The target was a MoaD/ThiS family protein from a Candidatus Bathyarchaeota archaeon: MSVTVKFVGSLRNLTGRGRITLKVDGEKALKEIIDMIIKDFPKTNVLLDPELKNPKPNTLIIVNEKEISVLNGLETIIKDGDEIVFVPVSHGG

The starting binder was a nanobody, numbered sequentially along its chain: QVQLVESGGGLVQAGGSLRLSCAASGITFRINIMAWYRQDPGKQRALVARILRLGNTAYDDSVKGRFTISRDNAKNTVHLQMNSLKPEDTAVYYCNALFVDIDEHYWGQGTQVTVSS

Backbone model:
Amino acid sequence: MSVTVKFVGSLRNLTGRGRITLKVDGEKALKEIIDMIIKDFPKTNVLLDPELKNPKPNTLIIVNEKEISVLNGLETIIKDGDEIVFVPVSHGG
Amino acid sequence: QVQLVESGGGLVQAGGSLRLSCAASGITFRINIMAWYRQDPGKQRALVARILRLGNTAYDDSVKGRFTISRDNAKNTVHLQMNSLKPEDTAVYYCNALFVDIDEHYWGQGTQVTVSS
């Protein structure tokens, strides 16, 4: 399957790209897609890996225009043609 | 060229209401996130509320239950309904639009909200 991934702000800087296309065998949970991204761009782990962060995520994740909290969170199933957007967020400073 | 124009600010007594409006023009890419920020003197702008293209919202804890953000994608407008206003809500409020495809933020000129006791 083919999935479009978009990075803005500091994630664009850490990956050196505004977008990538992932080729993946079969449908995957979002957490598996994130693990693949961190494997390819290890510096992104500071923003994308929930095990290394505070309990609150510092990155907004949008799948097909919907924020993952109204889907299945990190267990959201990613399908062929899906679009995933990672937006780093900063609250209050 | 993209322009954001805010309106609806002003002076209101504590407990009152205001509705802020922001109209975006010159749009050639979809606006992924529309938001309202506030700025206090000497501080950086802080997020008050944001809304995604399909309606998902988030609010700063200090305004939850009092403020409601909404958007009209056909008109490229965003609104902030501000109820039960308090003196600490006094600030300049800015409209913001994020275009993911070009990684650009656009800002309005700001509108003053003043809440008197």

The target's site combined hydrophobic strand residues (Val8, Leu60, Ile62, Val85, Val87) with basic residues (Lys6, Arg12, Arg19) and acidic ones (Glu65, Glu67, Glu83). Initially, the binder's CDR2 lay against target Leu60, Ile62 and Glu65 to Glu67, while CDR3 covered the valines and paired with the basic residues. All structures and binding effects here came from computation, not measurement.

The first mutant put tryptophan in place of Arg50 and glutamine in place of Asn56, both in CDR2, and glutamate in place of His105 in CDR3. The predicted outcome was a much more stable complex. Trp50 kept arginine's packing on target Leu60 and added Glu67. Where Asn56 had only grazed the target, the longer Gln56 hydrogen-bonded to Glu67, including its backbone, and to Ser69, and packed on Val70. Position 105 made no steady contact before or after. A broad ring and a farther-reaching amide plausibly filled out the CDR2 interface, though their shares could not be separated. This became the running best.

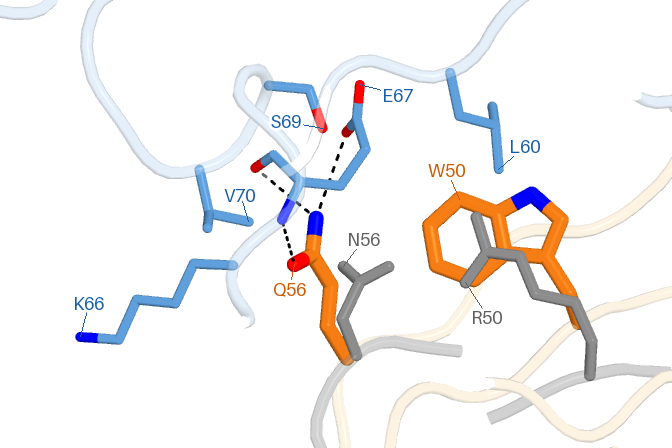
Tryptophan in place of Arg50 and glutamine in place of Asn56, with old side chains gray, new ones orange, and target residues, including Leu60, Glu67, Ser69 and Val70, blue. These views use one predicted model apiece and draw its polar contacts as dashes; the description keeps to bonds found in a majority of the models.

The next mutant had lysine in place of Leu54 in CDR2 and tyrosine in place of Leu98 in CDR3. Versus the running best, it was predicted to be a far weaker binder. Lys54 packed on target Glu65 as leucine had, without forming a salt bridge. Tyr98 kept target Val8 but lost Val87, suggesting that a large, polar-tipped ring fitted these valines poorly.

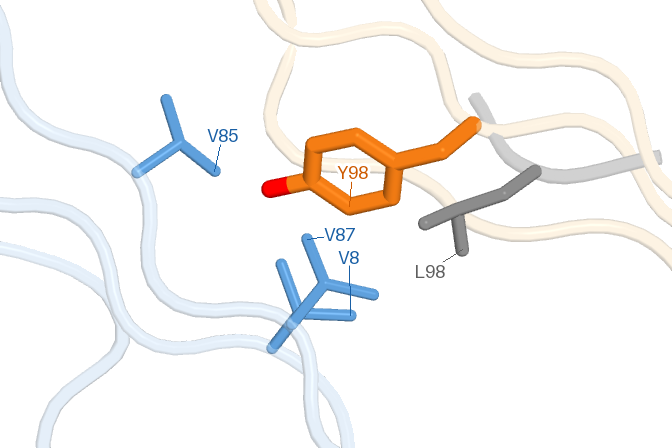
Tyrosine in place of Leu98, with target Val8, Val85 and Val87.

With glutamine in place of Val100 and glutamate in place of Asp103, both in CDR3, binding was expected to be stronger than the running best's. Val100 had packed on target Lys6, Val8 and Val85. Gln100 kept Val85 and hydrogen-bonded to Glu83 and, through backbone, to Lys6. Asp103 had bonded to the target's Gly9 backbone and paired with Arg12, whereas Glu103 formed a salt bridge with Arg19, made a backbone hydrogen bond with Arg12, and packed on Lys6, Gly18 and Arg19. Its extra methylene may have allowed this wider reach. Both edits were carried forward.

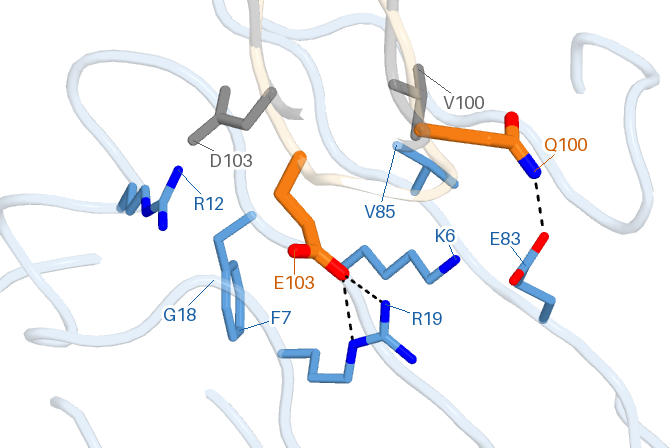
Glutamine in place of Val100 and glutamate in place of Asp103, with target Lys6, Arg12, Arg19, Glu83 and Val85.

Arginine in place of Trp50 and valine in place of Gln100 restored two starting residues. Judged against the running best, the modelled hold on the target was much looser. Arg50 retained target Leu60 but not Glu67, and Val100 packed on Lys6 and Val85 without glutamine's hydrogen bonds. Framework contacts with the target's Ser90 and His91 also disappeared, so the effect extended beyond the edited residues.

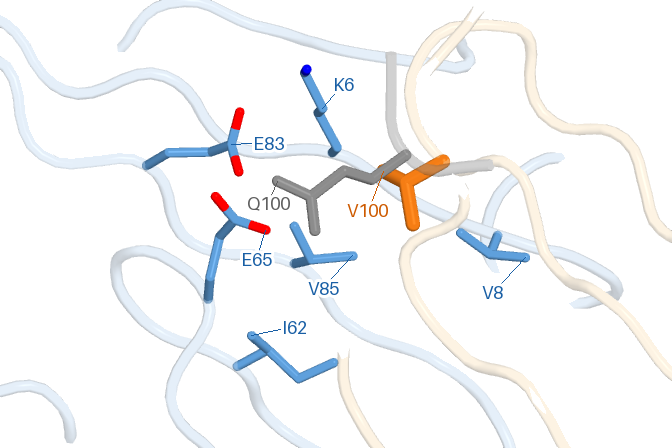
Valine in place of Gln100, with target Lys6, Glu83 and Val85.

Another mutant spanned all three CDRs, with arginine in place of Ile33, glutamine in place of Arg53 and tyrosine in place of Glu104. The predicted verdict was a large loss. No reliable pose emerged, so only the old contacts could guide an explanation. Ile33 had packed on target Ile62, an awkward place for a charge, and Arg53 and Glu104 had formed salt bridges with target Glu65 and Arg12 that neutral residues could not reproduce.

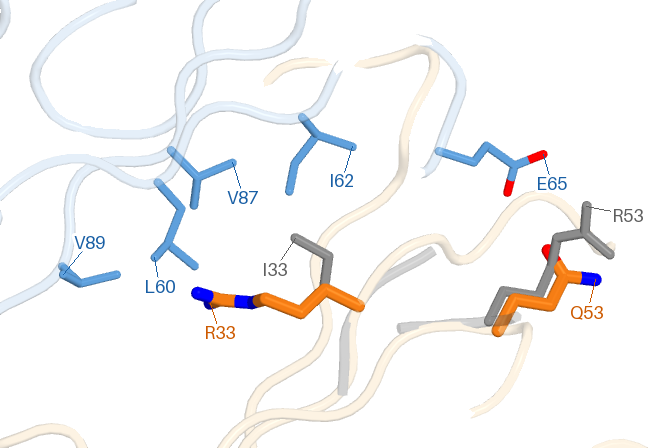
Arginine in place of Ile33 and glutamine in place of Arg53, laid onto the earlier design's pose, with target Ile62 and Glu65.

Aspartate in place of Asn32 in CDR1, with proline in place of Leu52 and lysine in place of Gln56, was predicted to impair binding severely. The mutant could not be placed with confidence. Asn32 had hydrogen-bonded to target Glu65, which would tend to repel aspartate. Proline might have distorted CDR2 where Leu52 had packed on target Ile62, Lys66 and Glu67, and lysine lacked the amide that had engaged Glu67.

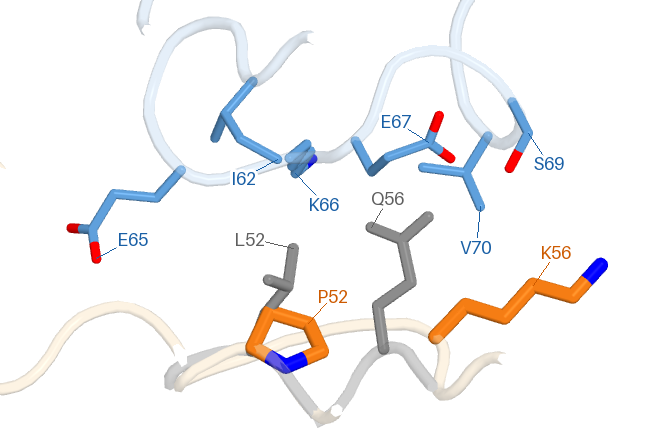
Proline in place of Leu52 and lysine in place of Gln56, laid onto the earlier design's pose, with target Ile62, Lys66, Glu67 and Val70.

For arginine in place of Trp50, serine in place of Gln56 and isoleucine in place of Gln100, the computed outcome was a greatly destabilized complex. Its arrangement was uncertain. Serine was probably too short to match glutamine's reach to target Glu67 and Val70, isoleucine's side chain could not hydrogen-bond to Glu83, and the ring over Leu60 was gone.

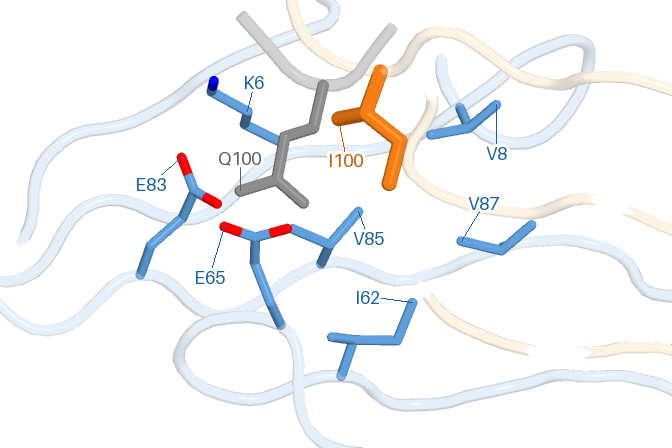
Isoleucine in place of Gln100, with target Lys6, Glu83 and Val85.

A further mutant carried serine in place of Arg53, phenylalanine in place of Gln56 and, in CDR3, glutamate in place of Asp101. Versus the running best, it was modelled as a much weaker binder. No trustworthy pose was found. The CDR2 edits removed the groups that had bonded to target Glu65 and Glu67, a likelier cause than lengthening the acid near target Arg19.

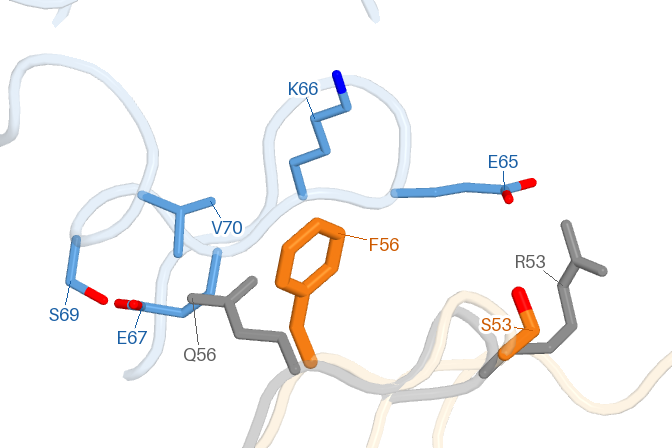
Serine in place of Arg53 and phenylalanine in place of Gln56, with target Glu65, Glu67 and Val70.

With isoleucine in place of Trp50 and histidine in place of Arg53, expected binding was far weaker than the running best's. Again the pose was unresolved. Isoleucine offered less surface to span target Leu60 and Glu67, and histidine, shorter than arginine and mostly neutral, was presumably a poor partner for Glu65.

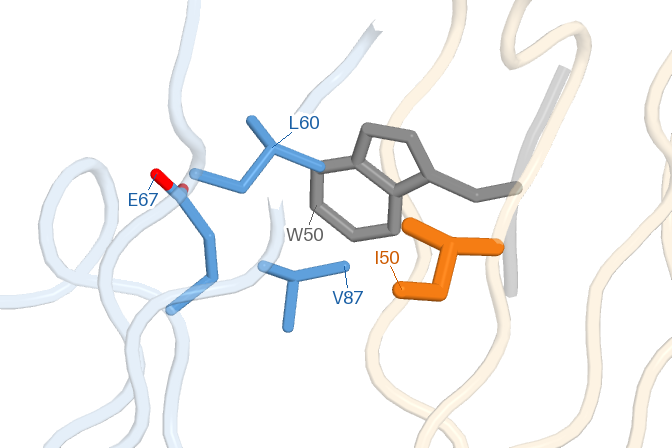
Isoleucine in place of Trp50, with target Leu60, Glu67 and Val87.

Next came tyrosine in place of Arg53, histidine in place of Gln56 and aspartate in place of Glu103. Judged against the running best, the predicted hold was far looser. Without a dependable pose, the causes remained conjectural. Tyrosine gave up the charge facing target Glu65, histidine put a rigid ring where a flexible amide had met Glu67, and aspartate shortened the side chain lying along Arg19.

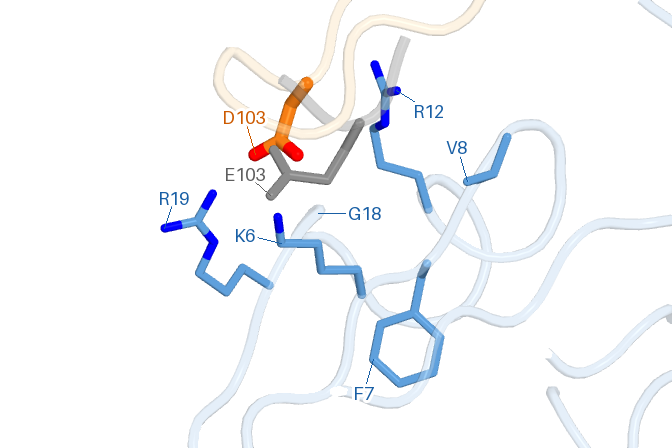
Aspartate in place of Glu103, with target Lys6, Arg12, Gly18 and Arg19.

Tyrosine in place of Ile33, methionine in place of Trp50 and isoleucine in place of Leu98 reshaped the hydrophobic contacts. The computed verdict was a heavy loss. Tyr33 packed on target Leu60 instead of Ile62, and Met50 kept Leu60 but lost Glu67. Ile98 preserved leucine's contacts with target Val8 and Val87, so the other two edits seemed the likelier causes.

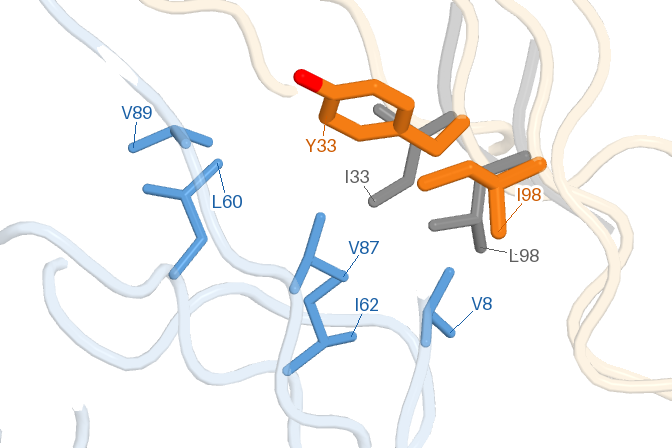
Tyrosine in place of Ile33 and isoleucine in place of Leu98, with target Val8, Leu60, Ile62 and Val87.

Lysine in place of Leu52, glycine in place of Arg53 and arginine in place of Gln56 were together predicted to impair binding greatly. No convincing pose resulted. Although this stretch of the target was acidic, the new positive charges apparently could not make up for losing leucine's packing on Ile62, the salt bridge to Glu65 and the amide at Glu67.

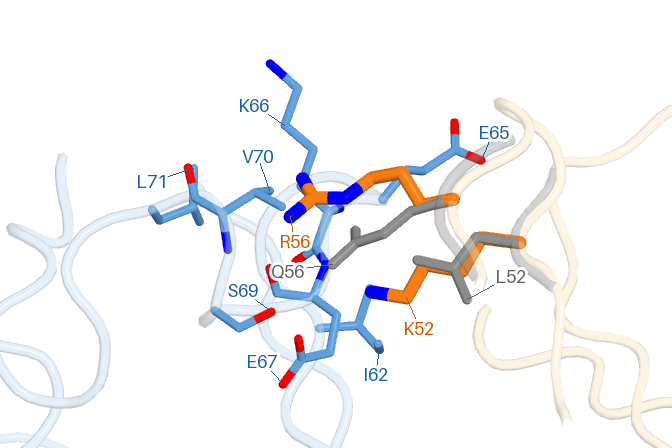
Lysine in place of Leu52 and arginine in place of Gln56, laid onto the earlier design's pose, with target Ile62, Glu65 and Glu67.

For aspartate in place of Arg30 in CDR1, valine in place of Leu52 and arginine in place of Gln56, the predicted outcome was a much less stable complex. Its geometry was also uncertain. Arg30 had by now only brushed target Glu65, but an acid there might have been repelled. Valine had less reach toward target Ile62, and arginine may have been too long for glutamine's place against Glu67.

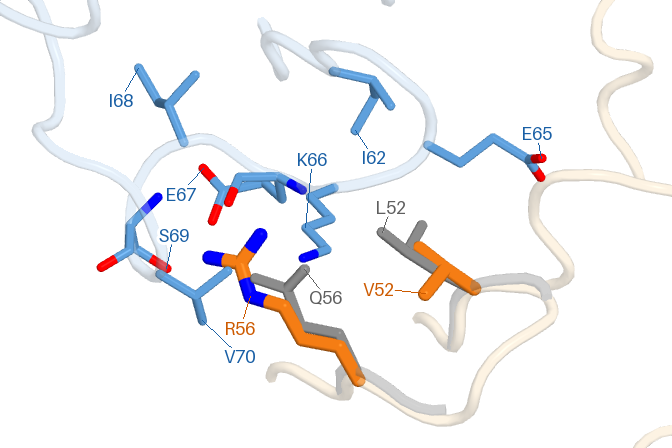
Valine in place of Leu52 and arginine in place of Gln56, laid onto the earlier design's pose, with target Ile62, Glu67 and Val70.

Glutamine in place of Asp101 and aspartate in place of Glu103 gave what was predicted to be a far weaker binder than the running best. Gln101 kept the backbone hydrogen bond with target Arg19. Asp103 formed salt bridges with target Lys6 and Arg19 but lost glutamate's packing on Gly18 and Arg19. Elsewhere, binder Asn32 let go of target Glu65, and binder Leu98 of target Val87. The added salt bridge evidently did not offset the poorer packing or the removal of a negative charge beside this basic patch.

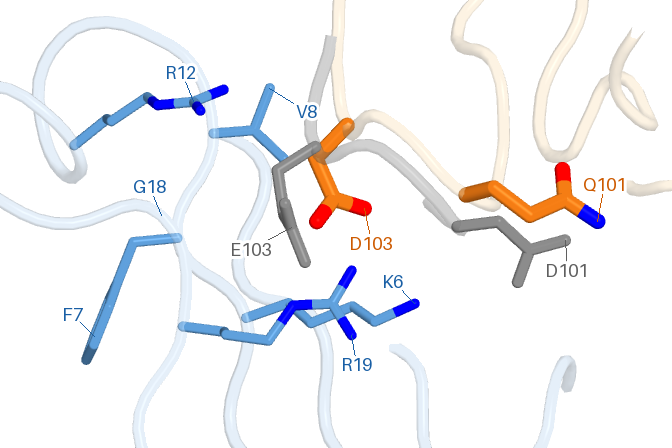
Glutamine in place of Asp101 and aspartate in place of Glu103, with target Lys6, Gly18 and Arg19.

With glutamine in place of Arg30 and glutamate in place of Asp101, binding was expected to be about on par with the running best's. Gln30 made no steady contact, but arginine's touch on target Glu65 had been marginal anyway. Glu101 preserved both the charge and the backbone hydrogen bond with target Arg19. Both positions seemed tolerant of these edits, and the running best stayed as it was.

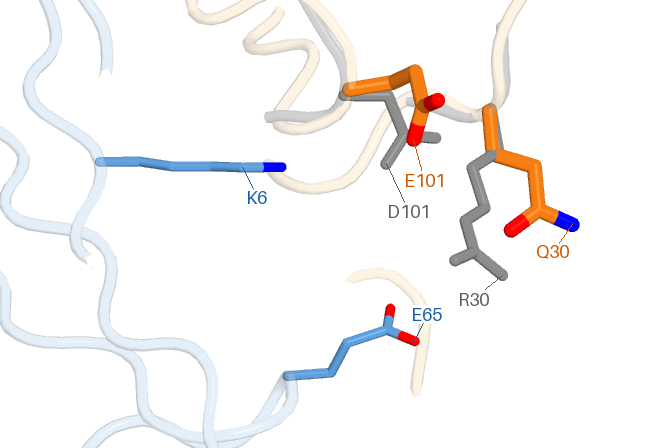
Glutamine in place of Arg30 and glutamate in place of Asp101, with target Lys6 and Glu65.

Another CDR3 mutant had phenylalanine in place of Gln100 and aspartate in place of Glu104. Judged against the running best, its modelled hold was firmer. Phe100 gave up the hydrogen bond to target Glu83, kept the backbone bond with Lys6 and the packing on Val85, and reached Ile62. Asp104 retained the salt bridge with target Arg12. Binder Ile33 also gained packing on target Val87, and binder Glu103 a backbone bond with target Gly9. Fuller coverage of the hydrophobic strands plausibly outweighed the lost polar contact, though neither edit was tried alone. Both were carried forward.

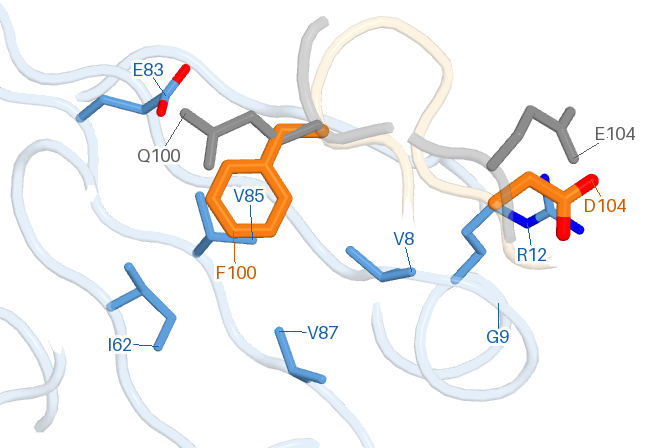
Phenylalanine in place of Gln100 and aspartate in place of Glu104, with target Arg12, Ile62, Glu83 and Val85.

Arginine in place of Trp50 with tryptophan in place of Phe100 was predicted to impair binding sharply. Arg50 again kept target Leu60 and lost Glu67. Trp100 added target Val87 to its packing on Ile62 and Val85 but lost the backbone bond with Lys6, while binder Asn32 and Ile33 lost their contacts with target Glu65 and Val87, respectively. The larger ring may have crowded its neighbors, but Arg50 had accompanied large losses before and might have been enough.

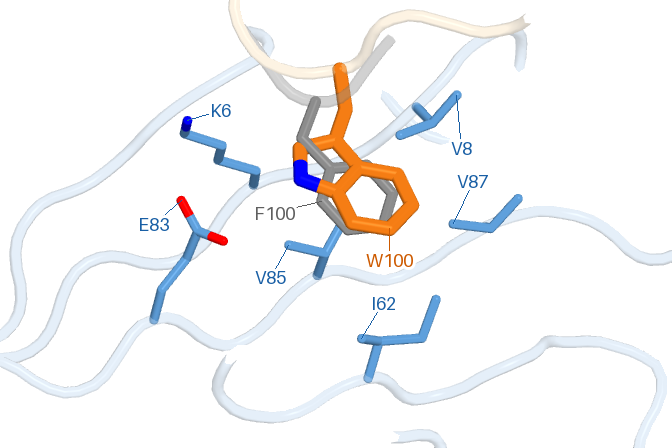
Tryptophan in place of Phe100, with target Lys6, Ile62, Val85 and Val87.

The best design overall thus carried Trp50, Gln56, Phe100, Glu103, Asp104 and Glu105. It had a confidently modelled interface and was predicted to bind far better than the start.

Its sequence was: QVQLVESGGGLVQAGGSLRLSCAASGITFRINIMAWYRQDPGKQRALVAWILRLGQTAYDDSVKGRFTISRDNAKNTVHLQMNSLKPEDTAVYYCNALFFDIEDEYWGQGTQVTVSS

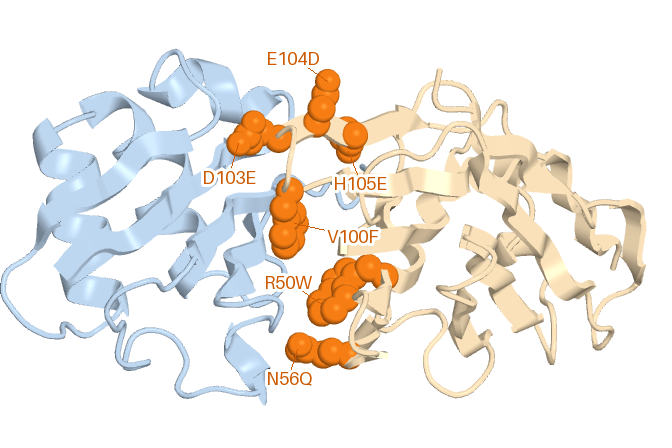
The whole final complex, with the target pale blue, the binder pale orange and side chains that differ from the start as orange spheres.

The predictions favored a hydrophobic center with matched polar edges, although combined edits left each position's share uncertain. In the center, the target's Val8, Leu60, Ile62, Val85 and Val87 were best served by aromatic rings at binder positions 50 and 100, tryptophan and phenylalanine respectively, and by aliphatic side chains at 33, 52 and 98. On the acidic edge, the favored binder residues were Asn32 and a positive Arg53 for target Glu65, and the long, neutral amide of Gln56 for Glu67. On the basic edge, CDR3 did best with acids: glutamate at 103 along target Arg19, aspartate or glutamate at 104 facing Arg12, and either at 101. Binder framework residues 45 to 47 also held the target's tail from Val89 to His91.

The predictions argued against replacing Trp50, Leu52, Arg53 or Gln56, putting bulky polar or charged residues at 33 or 98, and shortening Glu103. Mutants that added positive charge to CDR2 all fared badly despite the nearby acids, suggesting that this target favored length and shape as well as complementary charge.